The target is a CENP-V/GFA domain-containing protein.

Target sequence: MAERTYHGTCHCGRVAFELRMDPLATQLRKCNCSYCMKAGYKKALMPFDTLTITRGAASLGTYHADPSAWPPGTIDHYFCPSCGVQTFSRGELDEMGGEFWAVNLACLDDLPAASLGAMEVVYEDGRNDRQDRAPEITAYL

Starting antibody Fv, numbered sequentially along each chain: VH: QVQLVQSGAEVKKPGSSVKVSCKASGGNLDHYYMHWVRQAPGQGLEWIGRIKFSKGTANYNQKFKGRATITADKSTSTAYMELSSLRSEDTAVYYCARLVEMLKPGSNYWGQGTLVTVSS VL: QIQLTQSPSSLSASVGDRVTITCSASSSVSMVYWYQQKPGKAPKAWIYITSYLLSGVPSRFSGSGSGTDYTLTISSLQPEDFATYYCQQFYRIWATFGGGTKVEIK

Modelled complex:
Amino acid sequence: MAERTYHGTCHCGRVAFELRMDPLATQLRKCNCSYCMKAGYKKALMPFDTLTITRGAASLGTYHADPSAWPPGTIDHYFCPSCGVQTFSRGELDEMGGEFWAVNLACLDDLPAASLGAMEVVYEDGRNDRQDRAPEITAYL
Amino acid sequence: QVQLVQSGAEVKKPGSSVKVSCKASGGNLDHYYMHWVRQAPGQGLEWIGRIKFSKGTANYNQKFKGRATITADKSTSTAYMELSSLRSEDTAVYYCARLVEMLKPGSNYWGQGTLVTVSS
Amino acid sequence: QIQLTQSPSSLSASVGDRVTITCSASSSVSMVYWYQQKPGKAPKAWIYITSYLLSGVPSRFSGSGSGTDYTLTISSLQPEDFATYYCQQFYRIWATFGGGTKVEIK
């Protein structure tokens, strides 16, 4: 149980980042909202000072979240434009104290399977904007 | 480690304005918010609004929109809250605070409070 | 904007009593936070994300709820628990406090 630096990449390697995380103190969030479903997002919410982009920052693709659901500037999704992998998202929400990262843990190259498997999984009913509850069906997440 | 120190108590007449300062020390607040909360004597907590130091962008409780102005000076790590057109019901202790939040719950801090008394 | 209604506004109880305070939101929220405030002092964060205790908060306190209905419970009231308790929520870029519940000695 200790914070360590993990190293993440997109699939082609053009985007790289570092993440300080203690897997046993971090929840793996699985959300059924349309974006998370389409991205297959294995999401961890992390303080802004825990992630550093080490390669490809200037070339990241950005998808700004739908303004009908999110006030402008609150959620931005980043992906590698070469291989399409969604790597992380920048958020800015009062409930998070300001800026934060959502991180796709599938991108971490050195998180052992045993450590990933030991993380607490939290299901979110994001389709109904109910991050406080699981949706009725979770088996496909 | 973060300390929030506010300006001193003020006595104001109805119709005037007050500007309360809040200086932060002992941490980097660039990516976080400073909130303003007031409490009238014998009453509950009331959120006024908040500001992000790095951008100077503020959001307000609708009740105070048009009367409250929240600003920040990043170079001095100081936030300000100005309330105009004061009335007797604006008599309250005004707090600046970093409210408790999901990712860093131990990083919640409150200033000592500034009593603003509005009397004729 | 989301309104938080706390109930009761005040209560009197004896040491050892089980106390339950409610916080009702005008529309669904993801979570609430609770603060304890003693007279003449700034509030202290007490419970975060509905049910997690801040460091140093006694285990006799608990929080629960979802959607629009949230509770703070003290399983066996102690003398140091006499205070006012506030719920609070964030929604995106706004915040709201409940009106408070004053817990007094009977």

All structures and changes in binding described here were computed, not measured.

## Step 1: light R92L

Light Arg92, in CDR-L3, lay against target Pro71. With R92L swapped in, the antibody ended up a weaker predicted binder, and arginine stayed. The variant could not be placed reliably on the target, so its contacts are unknown. A hydrophobic side chain may suit this position poorly.

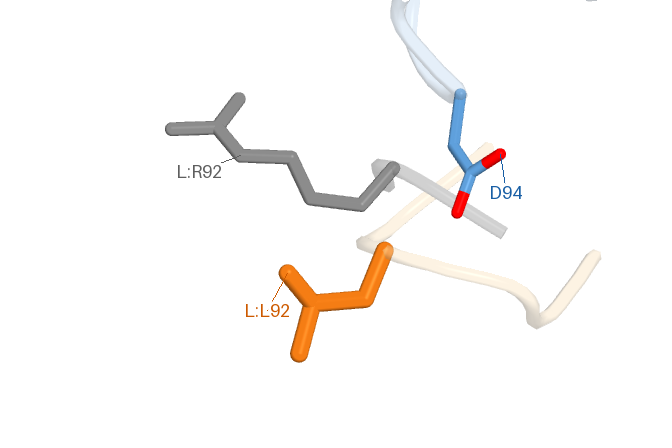
Light R92L near target Asp94, with the old binder laid onto the new pose, the old side chain gray, the new orange and the target's residues blue. Throughout, dashed lines are the polar contacts of just the one model drawn; the description keeps to bonds found in a majority of the models.

## Step 2: heavy E101F

Heavy Glu101, in CDR-H3, rested on target Met96 and Gly97. Against the parent, E101F won on predicted binding and was carried forward. The pose shifted, and Phe101 took over from heavy Met102 a backbone hydrogen bond to target Glu95. Light Ile49 gained contact with target Asp132, while heavy Lys104 lost its salt bridge to target Asp49. Removing a negative charge near target Asp94 and Glu95 probably helped.

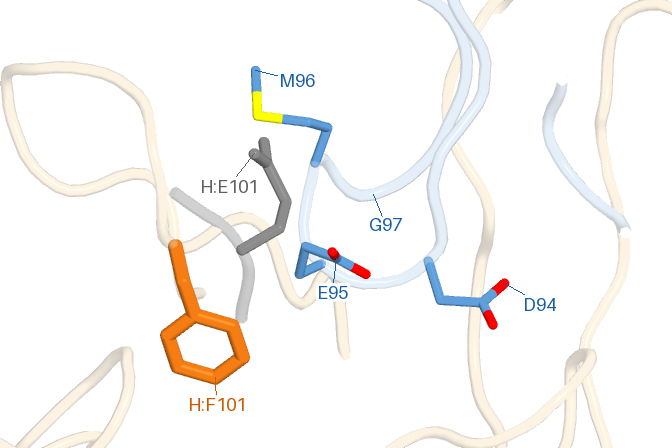
Heavy E101F with target Asp94, Glu95, Met96 and Gly97.

## Step 3: light M31R

Light Met31, in CDR-L1, only grazed target Gln131. Once M31R was introduced, the modelled interaction strengthened, and the variant became the parent. Arg31 formed salt bridges with target Glu95 and Asp129 and a hydrogen bond to Gln131. The gain could reflect these bonds, the removal of a hydrophobic side chain from polar surroundings, or both.

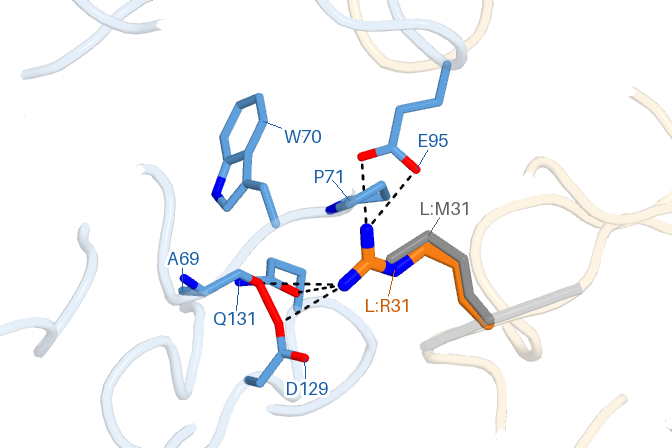
Light M31R with target Pro71, Glu95, Asp129 and Gln131.

## Step 4: light S51R

Light Ser51, in CDR-L2, made marginal contact with target Asp132. For predicted binding, S51R was neutral, and serine was kept. Arg51 lay against Asp132 and hydrogen-bonded to its backbone but formed no salt bridge, which may explain why the charge added nothing.

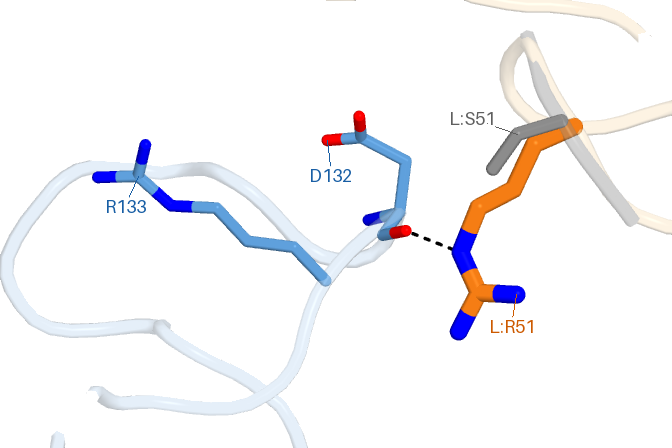
Light S51R with target Asp132 and Arg133.

## Step 5: light I49Y

Light Ile49, in CDR-L2, sat against target Gln131 and Asp132. With I49Y swapped in, the antibody was predicted to bind much like the parent, which was retained. Tyr49 hydrogen-bonded to Gln131 but left Asp132, and heavy Lys52 and Val100 lost packing against target Glu99 and Met96, respectively. Gains and losses apparently cancelled.

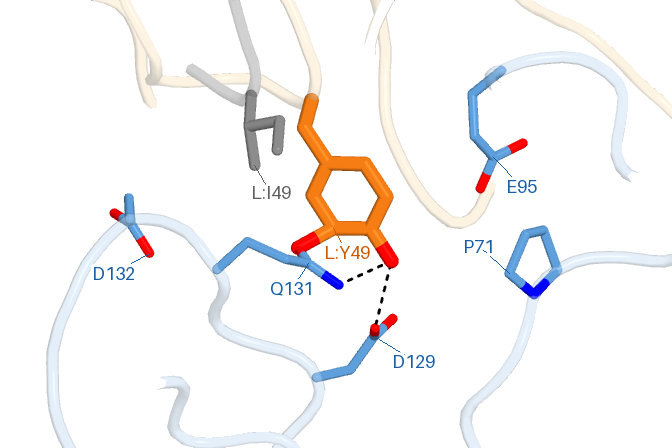
Light I49Y with target Glu95, Asp129, Gln131 and Asp132.

## Step 6: heavy F101K

Heavy Phe101 shared a backbone hydrogen bond with target Glu95. Against the parent, F101K lost heavily on predicted binding and was discarded. No dependable model of the complex emerged. Since both glutamate and lysine fared worse than phenylalanine, the position seems to disfavor either charge, despite the target acids nearby.

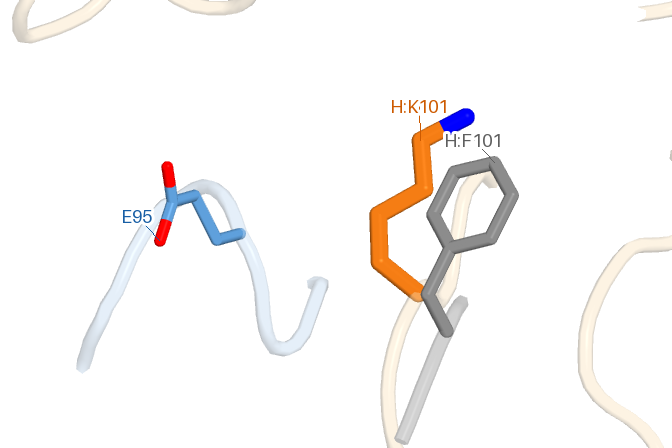
Heavy F101K with target Glu95.

## Step 7: light T50S

Light Thr50, in CDR-L2, just brushed target Asp132. Once T50S was introduced, the computed interaction persisted essentially unaltered, and threonine stayed. Ser50 made no consistent target contact, suggesting that the deleted methyl group had contributed little.

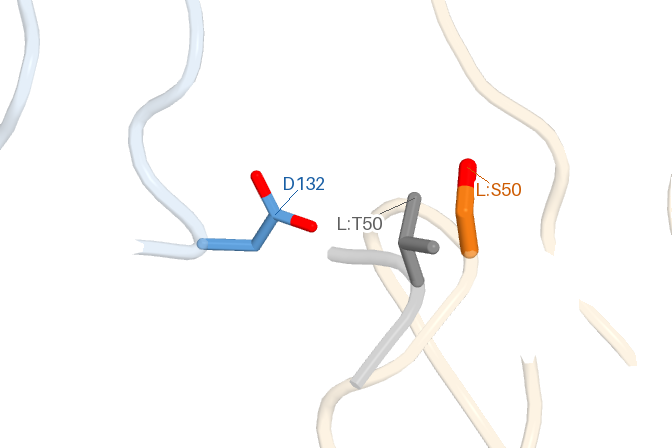
Light T50S with target Asp132.

## Step 8: heavy F101H

Heavy Phe101 still held target Glu95 backbone to backbone. F101H was neutral for predicted binding and was not adopted. In a shifted pose, His101 lay against target Met96 and Gly97 and hydrogen-bonded to the Met96 backbone. Heavy Tyr32 gained a hydrogen bond to target Asp49, while light Ser30 and Arg31 lost their bonds to target Asp129. A largely uncharged aromatic ring may be what histidine and phenylalanine both supply.

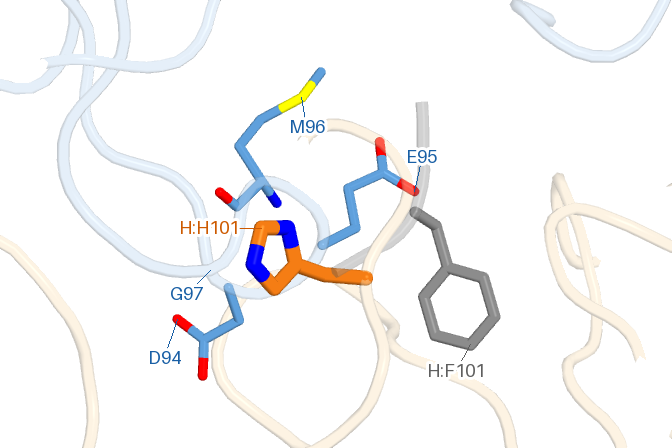
Heavy F101H with target Asp94, Glu95, Met96 and Gly97.

## Step 9: light S51K

Light Ser51 scarcely reached target Asp132. Swapping in S51K left predicted binding about level with the parent, so serine remained. Like arginine, lysine met Asp132 through packing and a hydrogen bond to its backbone. The cost of ordering a long, flexible side chain may have offset these contacts.

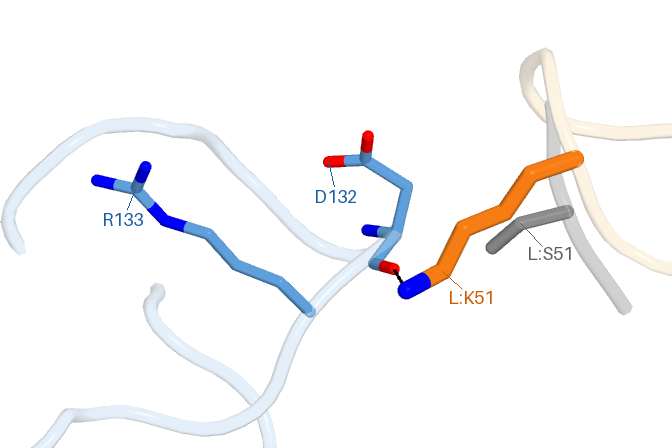
Light S51K with target Asp132 and Arg133.

## Step 10: light S30D

Light Ser30, in CDR-L1, hydrogen-bonded to target Asp129. Against the parent, S30D tied on predicted binding and was set aside. Asp30 replaced that bond with a close approach of two negative charges. This would ordinarily be unfavorable, and the contacts do not explain why it was tolerated.

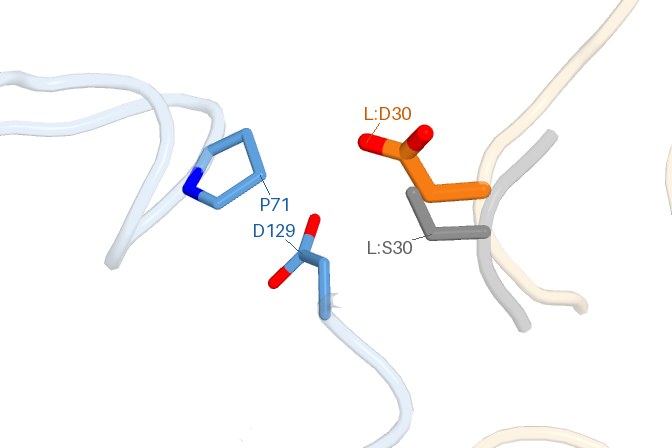
Light S30D with target Pro71 and Asp129.

## Step 11: light I49N

Light Ile49 contacted both Gln131 and Asp132 of the target. Once I49N was introduced, the modelled interaction held about steady, and isoleucine was kept. Asn49 retained only the Asp132 contact. Light Arg31 lost its salt bridge to target Asp129 and heavy Val100 left target Met96, while heavy Tyr33 gained packing against target Asp94. With tyrosine also accepted, position 49 appeared permissive.

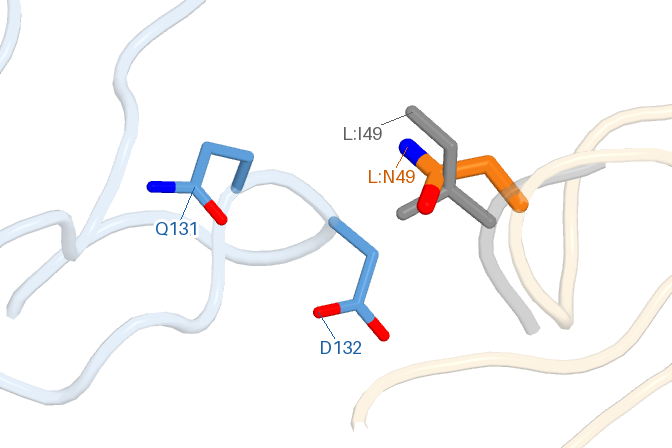
Light I49N with target Gln131 and Asp132.

## Step 12: light I93R

Light Ile93, in CDR-L3, had only glancing contact with target Asp94. For predicted binding, I93R was beneficial, and it was carried forward. Arg93 hydrogen-bonded to Asp94 through its own backbone. No salt bridge appeared, so the side chain may have acted indirectly, by settling the loop or through longer-range attraction to the acidic surface.

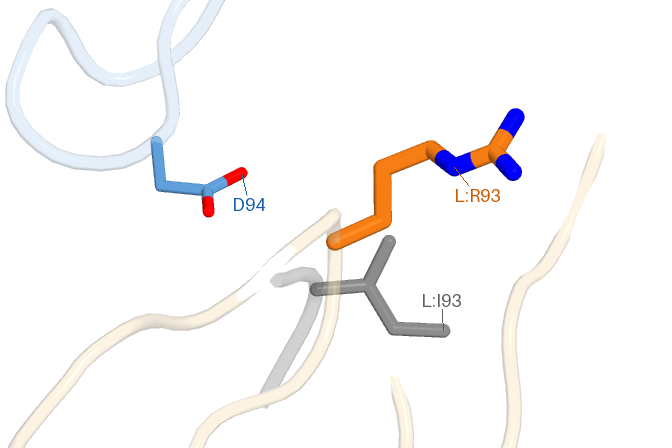
Light I93R with target Asp94.

## Step 13: light R31G

Light Arg31 formed salt bridges with target Glu95 and Asp129 and a hydrogen bond to Gln131. With R31G swapped in, the antibody was predicted to bind about as well as the parent, which kept its arginine. Gly31 made no lasting target contact. The contacts do not explain the tie, but it suggests that M31R may have helped largely by removing methionine, or that light Arg93 had since made the charge redundant.

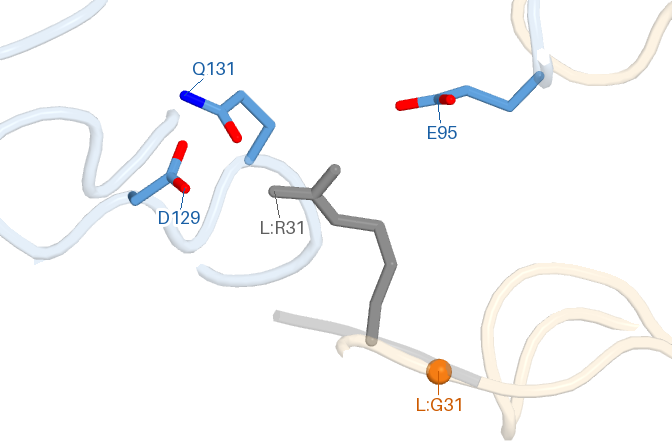
Light R31G with target Glu95, Asp129 and Gln131.

## Step 14: light Y52R

Light Tyr52, in CDR-L2, rested against target Gln131 and Asp132 and hydrogen-bonded to the backbone of each. Against the parent, Y52R won on predicted binding and was adopted. Arg52 kept only the Gln131 backbone bond and the Asp132 packing. Direct contacts therefore do not account for the gain, which may have come from placing positive charge beside an acidic loop.

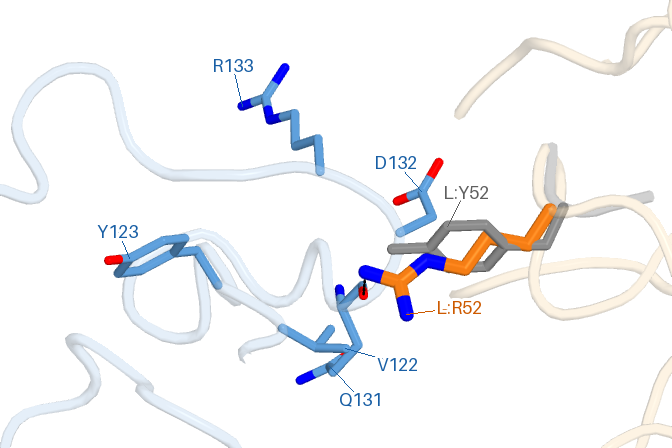
Light Y52R with target Val122, Tyr123, Gln131, Asp132 and Arg133.

## Step 15: heavy L99F

Heavy Leu99, in CDR-H3, lay at the limit of contact with target Asp94, Glu95 and Gly97. Once L99F was introduced, the computed interaction remained much the same, and leucine stayed. Phe99 only skimmed target Asp94, Met96 and Gly97, so the larger ring probably found no useful packing.

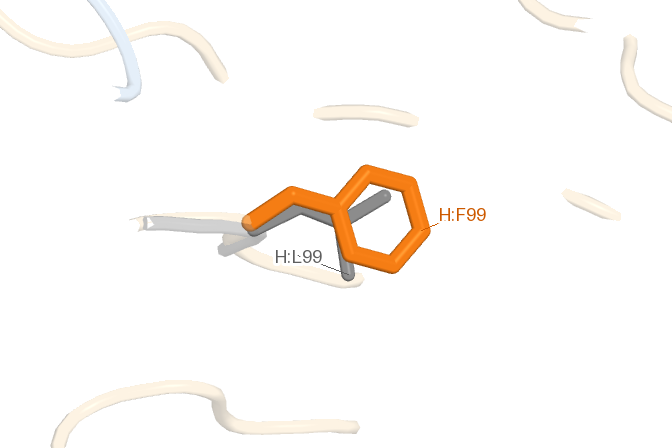
Heavy L99F, with no target residue close enough to be drawn.

## Step 16: light R92N

Light Arg92 now only grazed target Asp94. For predicted binding, R92N was neutral, and the parent stood. Asn92 touched Asp94 just as lightly. Taken with R92L, this suggests that polarity mattered more than charge here, although the two substitutions were made in different parents.

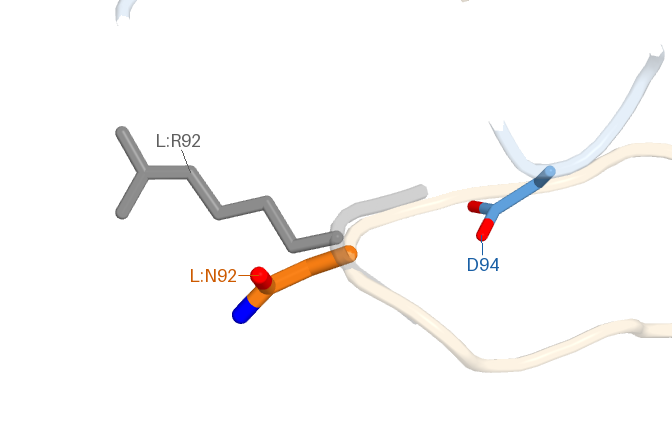
Light R92N with target Asp94.

## What the predictions favor

The best design combined heavy E101F with light M31R+Y52R+I93R and was predicted to bind far better than the start.

Final sequence: VH: QVQLVQSGAEVKKPGSSVKVSCKASGGNLDHYYMHWVRQAPGQGLEWIGRIKFSKGTANYNQKFKGRATITADKSTSTAYMELSSLRSEDTAVYYCARLVFMLKPGSNYWGQGTLVTVSS VL: QIQLTQSPSSLSASVGDRVTITCSASSSVSRVYWYQQKPGKAPKAWIYITSRLLSGVPSRFSGSGSGTDYTLTISSLQPEDFATYYCQQFYRRWATFGGGTKVEIK

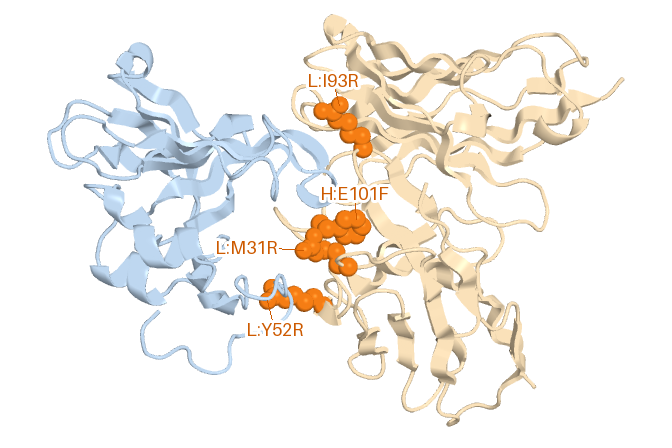
The final complex, with the target pale blue, the binder pale orange and the side chains that differ from the start as orange spheres.

The predictions favor a binder that complements two acidic stretches of the target. Along the first, Glu92 to Glu99, heavy Arg50 and Lys52 supplied salt bridges, heavy His31 and Tyr33 combined ring packing with hydrogen bonds, and light Tyr33 and Phe90 added aromatic contacts. Hydrophobic heavy Val100, Met102 and Leu103 gathered around target Met96. None of these positions was varied, so their importance is inferred from the models. Beside them, the predictions favor an uncharged aromatic ring at heavy 101, arginine over isoleucine at light 93 and a polar residue at light 92.

At the second stretch, target Asp129 to Asp132, they favor arginine over tyrosine at light 52 and over methionine at light 31, although glycine later served about as well at 31. Light 30, 49, 50 and 51, like heavy 99, tolerated every substitution tried.

The choices to avoid are a charged side chain at heavy 101, especially lysine, and leucine at light 92. Even against this acidic surface, added positive charge improved predicted binding only at particular positions.